# Minibinder swaps against a Brochothrix DUF1462 protein

The target is a DUF1462 domain-containing protein from Brochothrix.

Target sequence: MKKNVDFFVYGATILCPSCVNMPSSKDTEEWLRAAIGRKFPDQLFSVTYIDIYSPPEDDIHLNMAHQIIEEDLFYPVVVVDNEILTEGQPRLKKVYRYMEDNGYTPVSRKKENVI

Starting binder: GGLSAEEEAEMRRLFGFLLFLLDKAADKGSLEEAREAVERFREEFLSFGLSVEIAREIIKEALEEVKDDEEHKDIYKEAEKLLEEFIEELEAAN

Structure prediction before any mutation:
Amino acid sequence: MKKNVDFFVYGATILCPSCVNMPSSKDTEEWLRAAIGRKFPDQLFSVTYIDIYSPPEDDIHLNMAHQIIEEDLFYPVVVVDNEILTEGQPRLKKVYRYMEDNGYTPVSRKKENVI
Amino acid sequence: GGLSAEEEAEMRRLFGFLLFLLDKAADKGSLEEAREAVERFREEFLSFGLSVEIAREIIKEALEEVKDDEEHKDIYKEAEKLLEEFIEELEAAN
């Protein structure tokens, strides 16, 4: 069985003072998880939210959160295999391409609307 | 002649918001969601007080990002029509 793909969405609750009506970084993580699940049904993967100001003590997550803050990267930042995939609003075609490159099988978009 | 750092960040946030709204509309697969997406974008853009030139750039880039998705072409065409109407409204209001 192929290794499951594990995405991490790093960010903060408020994107900017004027952005309160936009999805937060955590909302983006939840939306991304749902979008991937709909596109690649019955295939295990994960999406996890990491708050850059309160990251887990794990060295990998600590280092990435610190990099995002220090380099002023444009969160939300999507990370997979310890590499940045996207900055800002996730680009679904990049995410789906990554999944396909790792052996996941997408469904027809029209079948996605049945339920 | 360029944008301030603050305006550039706001433009990137609004661009991301429009992409989110278009992706959500395509995921739902309905013209009603496309109309809702444009209405939410209009309200949010207006709250920032940015120029029509910035609106044009955001809309152009977002539509370019989704243009290769032939499966949802009707969704994006409805959104494009409404976004073009929004631009015309902004130009008329100055």
């Amino acid at each position: 069985m192929k290794k499951n793909v594990d995405f991490f969405v790093y960010g903060a609750t408020i994107l900017c003072p004027s952005c309160v009506n936009m999805p937060s970084s955590k909302d983006t993580e939840e939306w991304l998880r749902a979008a991937i699940g709909r596109k690649f049904p019955d295939q295990l993967f994960s999406v996890t939210y990491i708050d850059i100001y309160s990251p887990p003590e794990d060295d990998i997550h600590l280092n990435m959160a610190h990099q995002i803050i220090e380099e002023d990267l444009f969160y939300p930042v999507v990370v997979v295999d310890n590499e940045i995939l996207t900055e800002g609003q996730p680009r679904l075609k990049k995410v789906y391409r990554y999944m396909e490159d790792n052996g996941y099988t997408p469904v027809s978009r029209k079948k996605e609307n049945v339920i | 002649g360029g944008l301030s750092a603050e305006e550039e960040a706001e433009m990137r946030r609004l661009f991301g918001f429009l992409l989110f709204l278009l992706d959500k509309a395509a995921d739902k697969g309905s013209l009603e969601e496309a109309r809702e997406a444009v209405e939410r974008f209009r309200e949010e853009f207006l709250s920032f007080g940015l120029s029509v030139e910035i609106a044009r750039e955001i809309i152009k880039e977002a539509l370019e990002e989704v243009k290769d998705d032939e499966e949802h072409k009707d969704i994006y065409k409805e959104a494009e029509k409404l976004l073009e109407e929004f631009i015309e409204e902004l130009e008329a209001a100055n």

All structures and effects on binding are computed by a prediction model, and none is measured.

## R12F, E44Q, S47V and H72N

Swapping R to F at position 12, E to Q at 44, S to V at 47 and H to N at 72 is predicted to be helpful, making this mutant the baseline. The binder shifts. On its second helix, Q44 hydrogen-bonds to the target backbone at S18, V20 and N21, while V47 reaches target S18 and V20. An amide can donate hydrogen bonds that a carboxylate cannot, which may suit this loop. Binder F12 retains the contact with target F74, and binder N72 bonds to target R109. No single swap can take the credit.

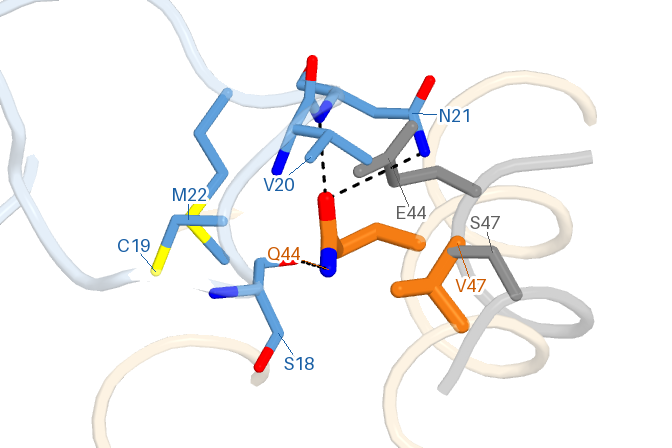
E to Q at position 44 and S to V at 47 near target S18 through M22, with old side chains gray, new ones orange and target residues blue. Here and below, any dashes link polar atoms that lie close in one sampled model; the text goes by what most predictions agree on, which may be fewer bonds.

## F12R, Q44E, V47S and E61R

F to R at position 12, Q to E at 44, V to S at 47 and E to R at 61 are together predicted to be very harmful. Binder position 44 loses its hydrogen bonds, and S47 only grazes target S18. Binder R61 makes no lasting contact, so the three reversions are the likelier cause.

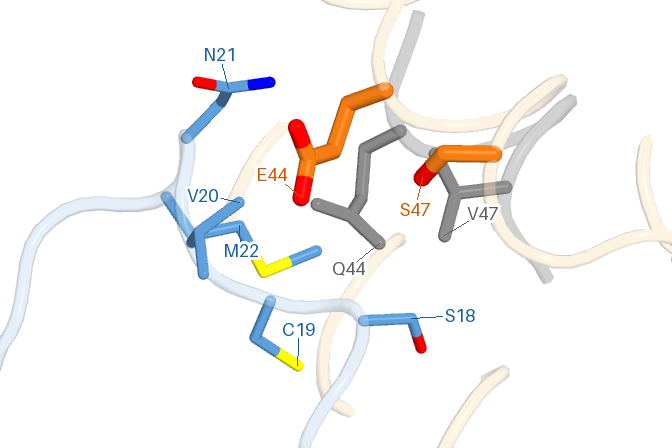
Q to E at position 44 and V to S at 47, beside target S18 through M22.

## F48L and D69N

A mutant with F to L at position 48 and D to N at 69 is predicted to be strongly harmful. Binder F48 covers target C16, S18, C19 and M22, whereas the smaller leucine reaches only S18. Binder R13 also loses its backbone bonds to target L15 and Y75. Loop position 69 has little contact to lose, which points toward 48.

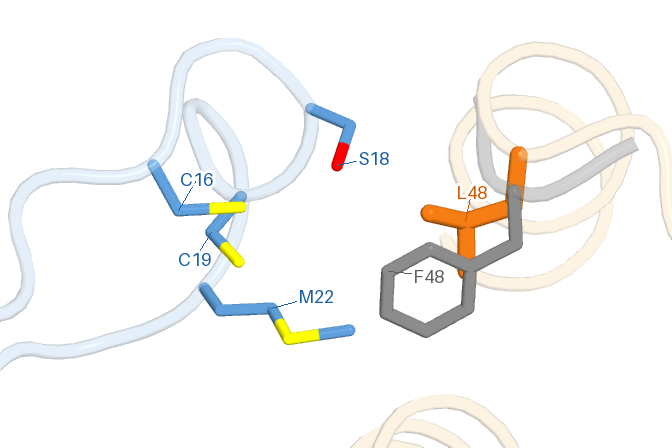
F to L at position 48, with target C16, S18, C19 and M22.

## R13F, D23L, G29Q and E43H

Combining R to F at position 13, D to L at 23, G to Q at 29 and E to H at 43 is predicted to be very harmful. The model cannot place this mutant reliably, so its contacts are unknown. In the baseline, binder R13 bonds to the target backbone, and binder D23 pairs with target R91 and bonds to the backbone of L92. Hydrophobic side chains can do neither job.

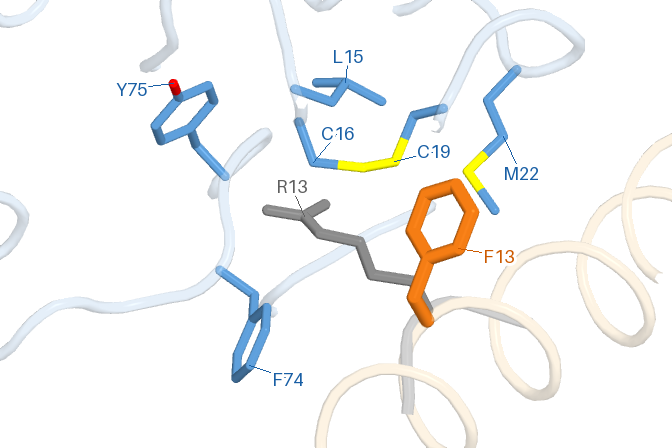
R to F at position 13, overlaid on the baseline pose near target L15, M22, F74 and Y75.

## A9L, E10Q, E43F and N72R

The swaps A to L at position 9, E to Q at 10, E to F at 43 and N to R at 72 are predicted to be harmful. Binder R72 loses the hydrogen bond to target R109, perhaps through charge repulsion. Binder L9 still meets target F74, and Q10 brushes target S18. Binder F43 settles against target N21, but neighboring Q44 stops packing there.

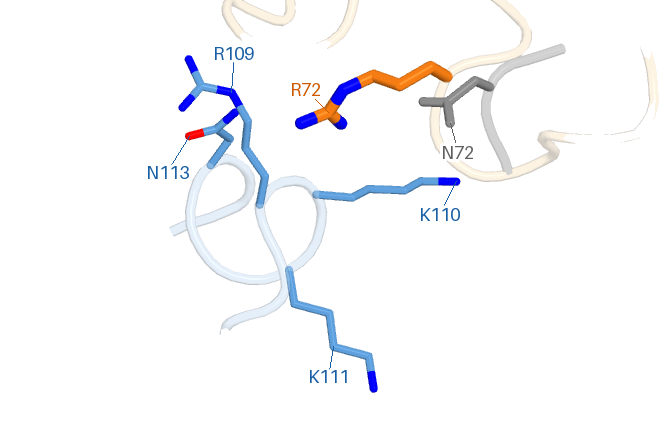
N to R at position 72, near target R109, K110 and K111.

## F12W and R13L

Changing F to W at position 12 and R to L at 13 is predicted to be severely harmful. Binder W12 stays on target F74, but L13 keeps only target M22, giving up L15, F74 and both backbone bonds. Leucine's shorter, nonpolar side chain is a plausible cause, though the bulkier tryptophan may contribute.

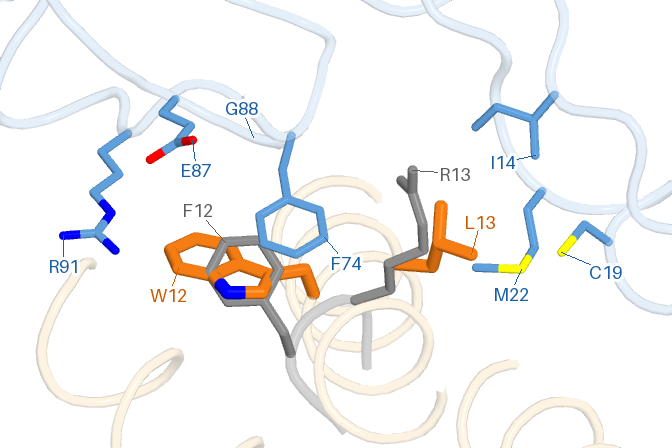
F to W at position 12 and R to L at 13, near target C19, M22, F74 and E87.

## A26E, E71L and D74M

A to E at position 26, E to L at 71 and D to M at 74 are predicted to be harmless, with no clear gain, so the baseline stays. The binder gives up its hydrogen bonds and salt bridges to target R109 and K111, while its M74 finds target I115. These contacts near the target's C-terminus appear dispensable.

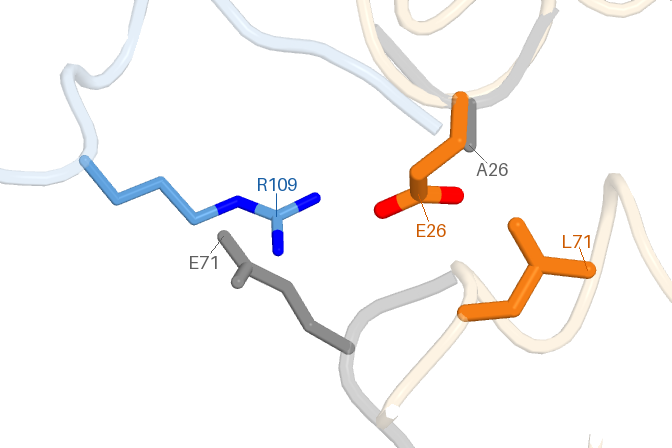
E to L at position 71 and A to E at 26 near target R109, with the old binder overlaid on the new pose.

## F20I and F48L

Pairing F to I at position 20 with F to L at 48 is predicted to be very harmful. Binder I20 still touches target P23, W31 and Q89, but L48 again reaches only target S18. The binder shifts, and its R13 leaves target L15. Removing both rings probably leaves the interface underfilled.

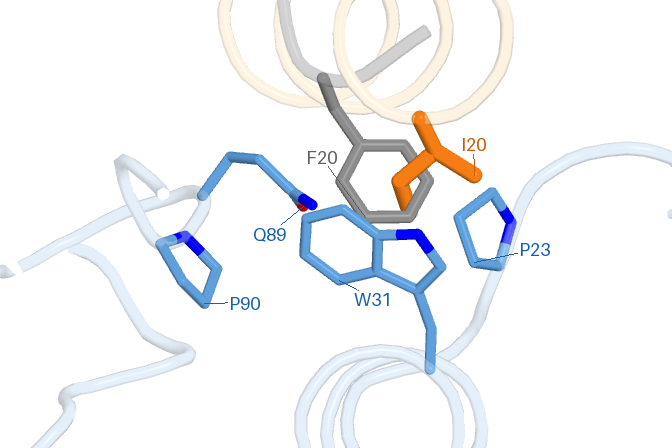
F to I at position 20, with target P23, W31, Q89 and P90.

## F12I and F48L

With F to I at position 12 and F to L at 48, the mutant is predicted to be harmful. Binder I12 keeps target F74, while L48 hardly reaches even target S18. Binder R13 lets go of target L15, as in both earlier L48 mutants, suggesting that position 48 helps seat the first helix.

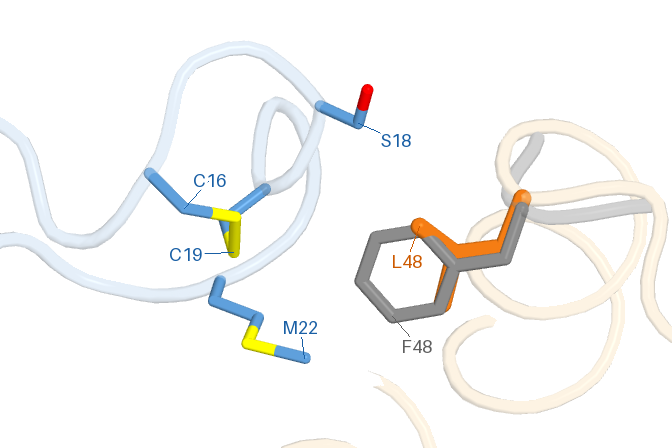
F to L at position 48, beside target C16, S18, C19 and M22.

## K24Q, K28A and L31K

Swapping K to Q at position 24, K to A at 28 and L to K at 31 is predicted to be helpful, and all three join the baseline. Binder Q24 rests on target W31 as the lysine does, while binder positions 28 and 31 lose faint contacts with the target's tail. The contacts do not explain the gain.

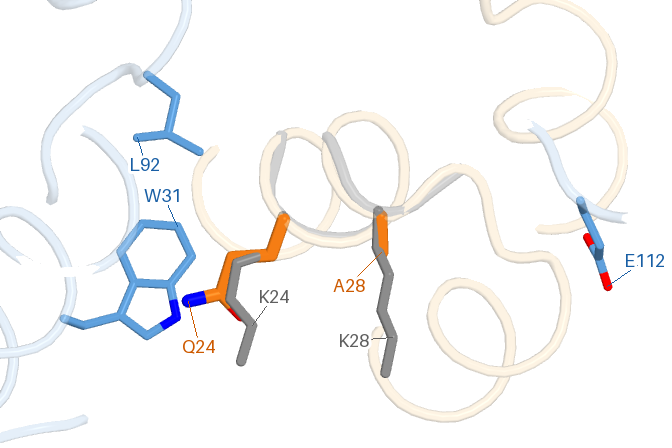
K to Q at position 24 and K to A at 28, near target W31, L92 and E112.

## F20R, F48Y and E65Q

F to R at position 20, F to Y at 48 and E to Q at 65 are jointly predicted to be harmful. Binder R20 gains a hydrogen bond to target T28 but loses P90. Binder Y48 holds only target S18, so a ring alone seems insufficient there, and binder R13 again loses its backbone bonds. Neutral Q65 gives up the salt bridge to target R91.

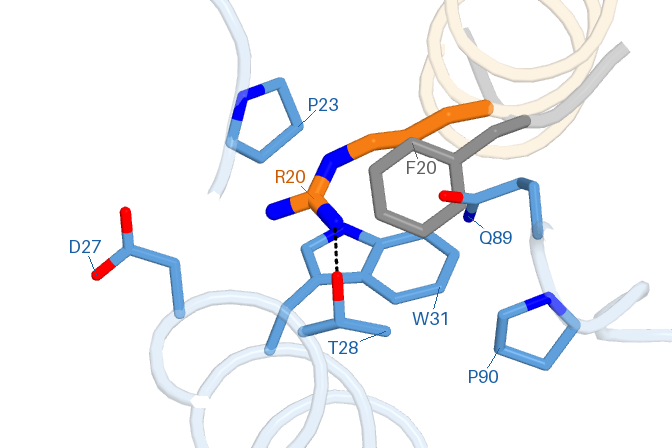
F to R at position 20, among target P23, T28, W31, Q89 and P90.

## F12Y, L19F and D27E

The mutant carrying F to Y at position 12, L to F at 19 and D to E at 27 is predicted to be harmful. Binder Y12 adds a bond to the backbone of target E87, and F19 stays against target R91. The longer binder E27 trades target Y96 for a salt bridge with R38, but lies near target E112, where like charges may repel.

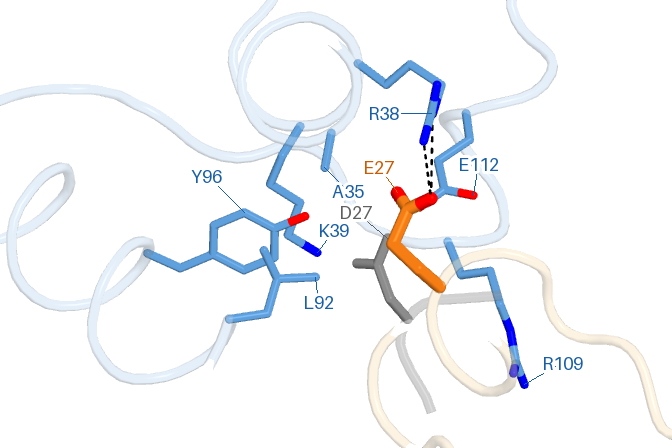
D to E at position 27, near target R38, L92, Y96 and E112.

## A26I, E65Q, D69Y and E71M

Together, A to I at position 26, E to Q at 65, D to Y at 69 and E to M at 71 are predicted to be harmful. Binder I26 has no steady partner. The other swaps remove salt bridges to target R91, K93 and R109, leaving a hydrogen bond and nonionic contacts. Since the R109 bridge looks dispensable in an earlier mutant, the other two may matter more.

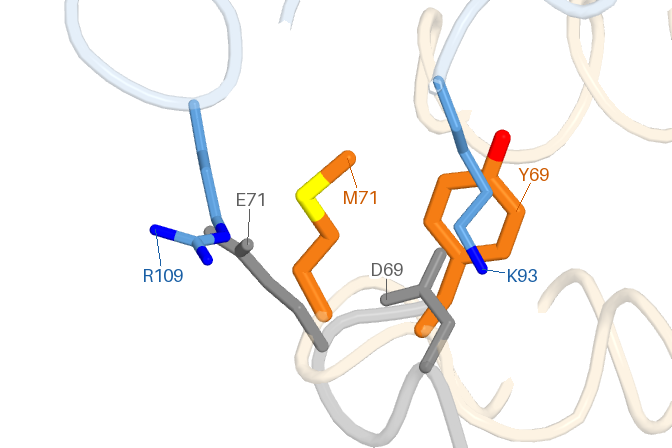
E to M at position 71 and D to Y at 69, with target K93 and R109.

## R13Y, G16D, E43Q and E65D

Changing R to Y at position 13, G to D at 16, E to Q at 43 and E to D at 65 is predicted to be harmful. Binder Y13 keeps the backbone bond to target L15 but not Y75. Binder D16 reaches target G88 and Q89, possibly crowding binder F20, which loses target P90. Binder Q43 remains peripheral, and D65 preserves the bridge to target R91.

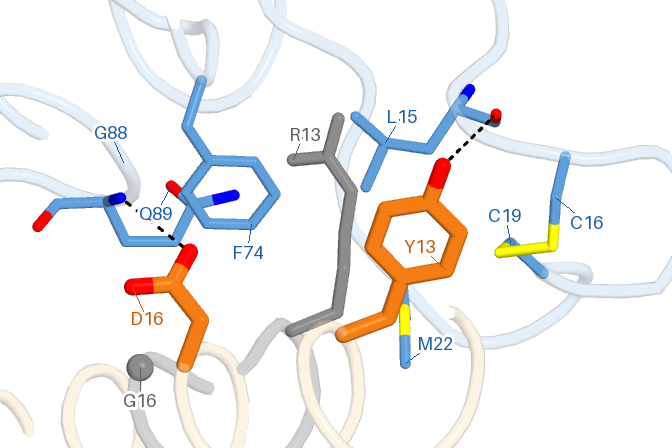
R to Y at position 13 and G to D at 16, near target L15, M22, F74, G88 and Q89.

## L19G and F48M

L to G at position 19 with F to M at 48 is predicted to be helpful and becomes the baseline. Binder M48 touches fewer residues than phenylalanine but, unlike leucine or tyrosine, retains target C19. Its flexible, sulfur-containing chain may suit that cysteine. Binder G19 largely releases target R91. Elsewhere, binder E10 bonds to target S18, and binder D27 moves from target L92 and Y96 to W31 and R38. Either swap could drive the gain.

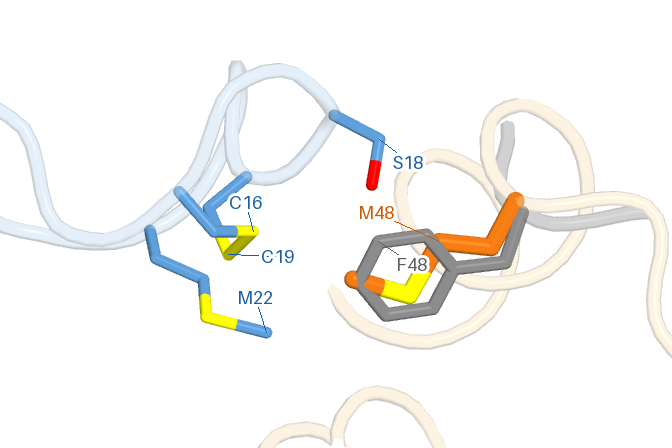
F to M at position 48, with target C16, S18, C19 and M22.

## F12M and E71D

Swapping F to M at position 12 and E to D at 71 is predicted to be harmful. Binder M12 keeps target F74 but loses E87, and the shorter D71 no longer reaches target R109. Given the earlier tolerance at 71, the lost ring is the likelier cause.

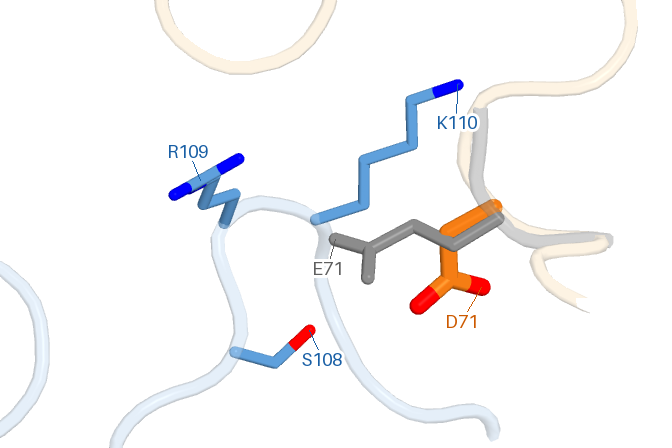
E to D at position 71, near target S108, R109 and K110.

## F20V, D23P and E71Q

F to V at position 20, D to P at 23 and E to Q at 71 are predicted to be highly harmful. No reliable binding position emerges. Valine probably cannot span the target patch that binder F20 covers, from P23 and W31 to P90. Proline removes the charge facing target R91 and may kink the binder's first helix.

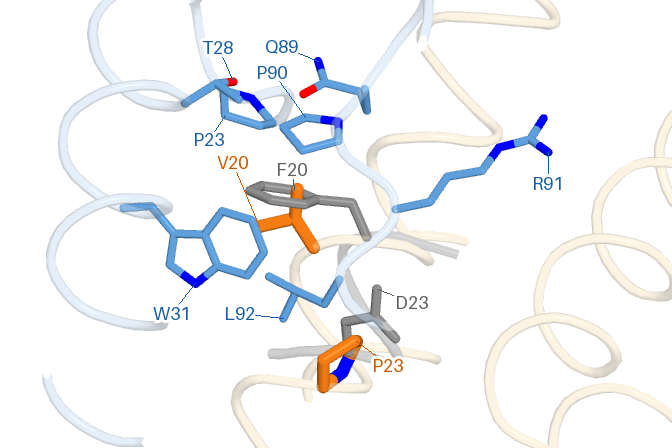
F to V at position 20 and D to P at 23, near target P23, W31, Q89, R91 and L92.

## What the target wants

The best design is the mutant that adds G19 and M48. It is predicted to bind far better than the starting binder, with a confidently modelled interface.

Final binder: GGLSAEEEAEMFRLFGFLGFLLDQAADAGSKEEAREAVERFREQFLVMGLSVEIAREIIKEALEEVKDDEENKDIYKEAEKLLEEFIEELEAAN

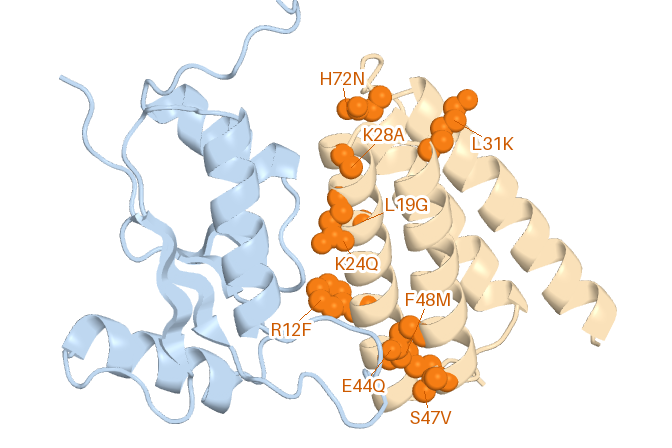
The final complex, with the target pale blue, the binder pale orange and side chains that differ from the start as orange spheres.

Every mutant combines swaps, so these preferences are inferences. On the binder's first helix, the predictions favor phenylalanine at 12 against target F74, and at 20 against target P23, W31, Q89 and P90. They favor arginine at 13, which in the final design packs against target C16, M22 and F74 without its earlier backbone bonds.

Along the target loop from S18 to M22, they favor an amide at binder position 44, a small hydrophobic residue at 47, and methionine or phenylalanine at 48 to reach target C19. They also favor binder acids facing target arginines: D23 and E65 at R91, and D27 at R38.

The predictions disfavor leucine or tyrosine at binder position 48, replacing F12, R13 or F20, and removing the acids that face target R91. Contacts with the target's C-terminal tail appear to matter less.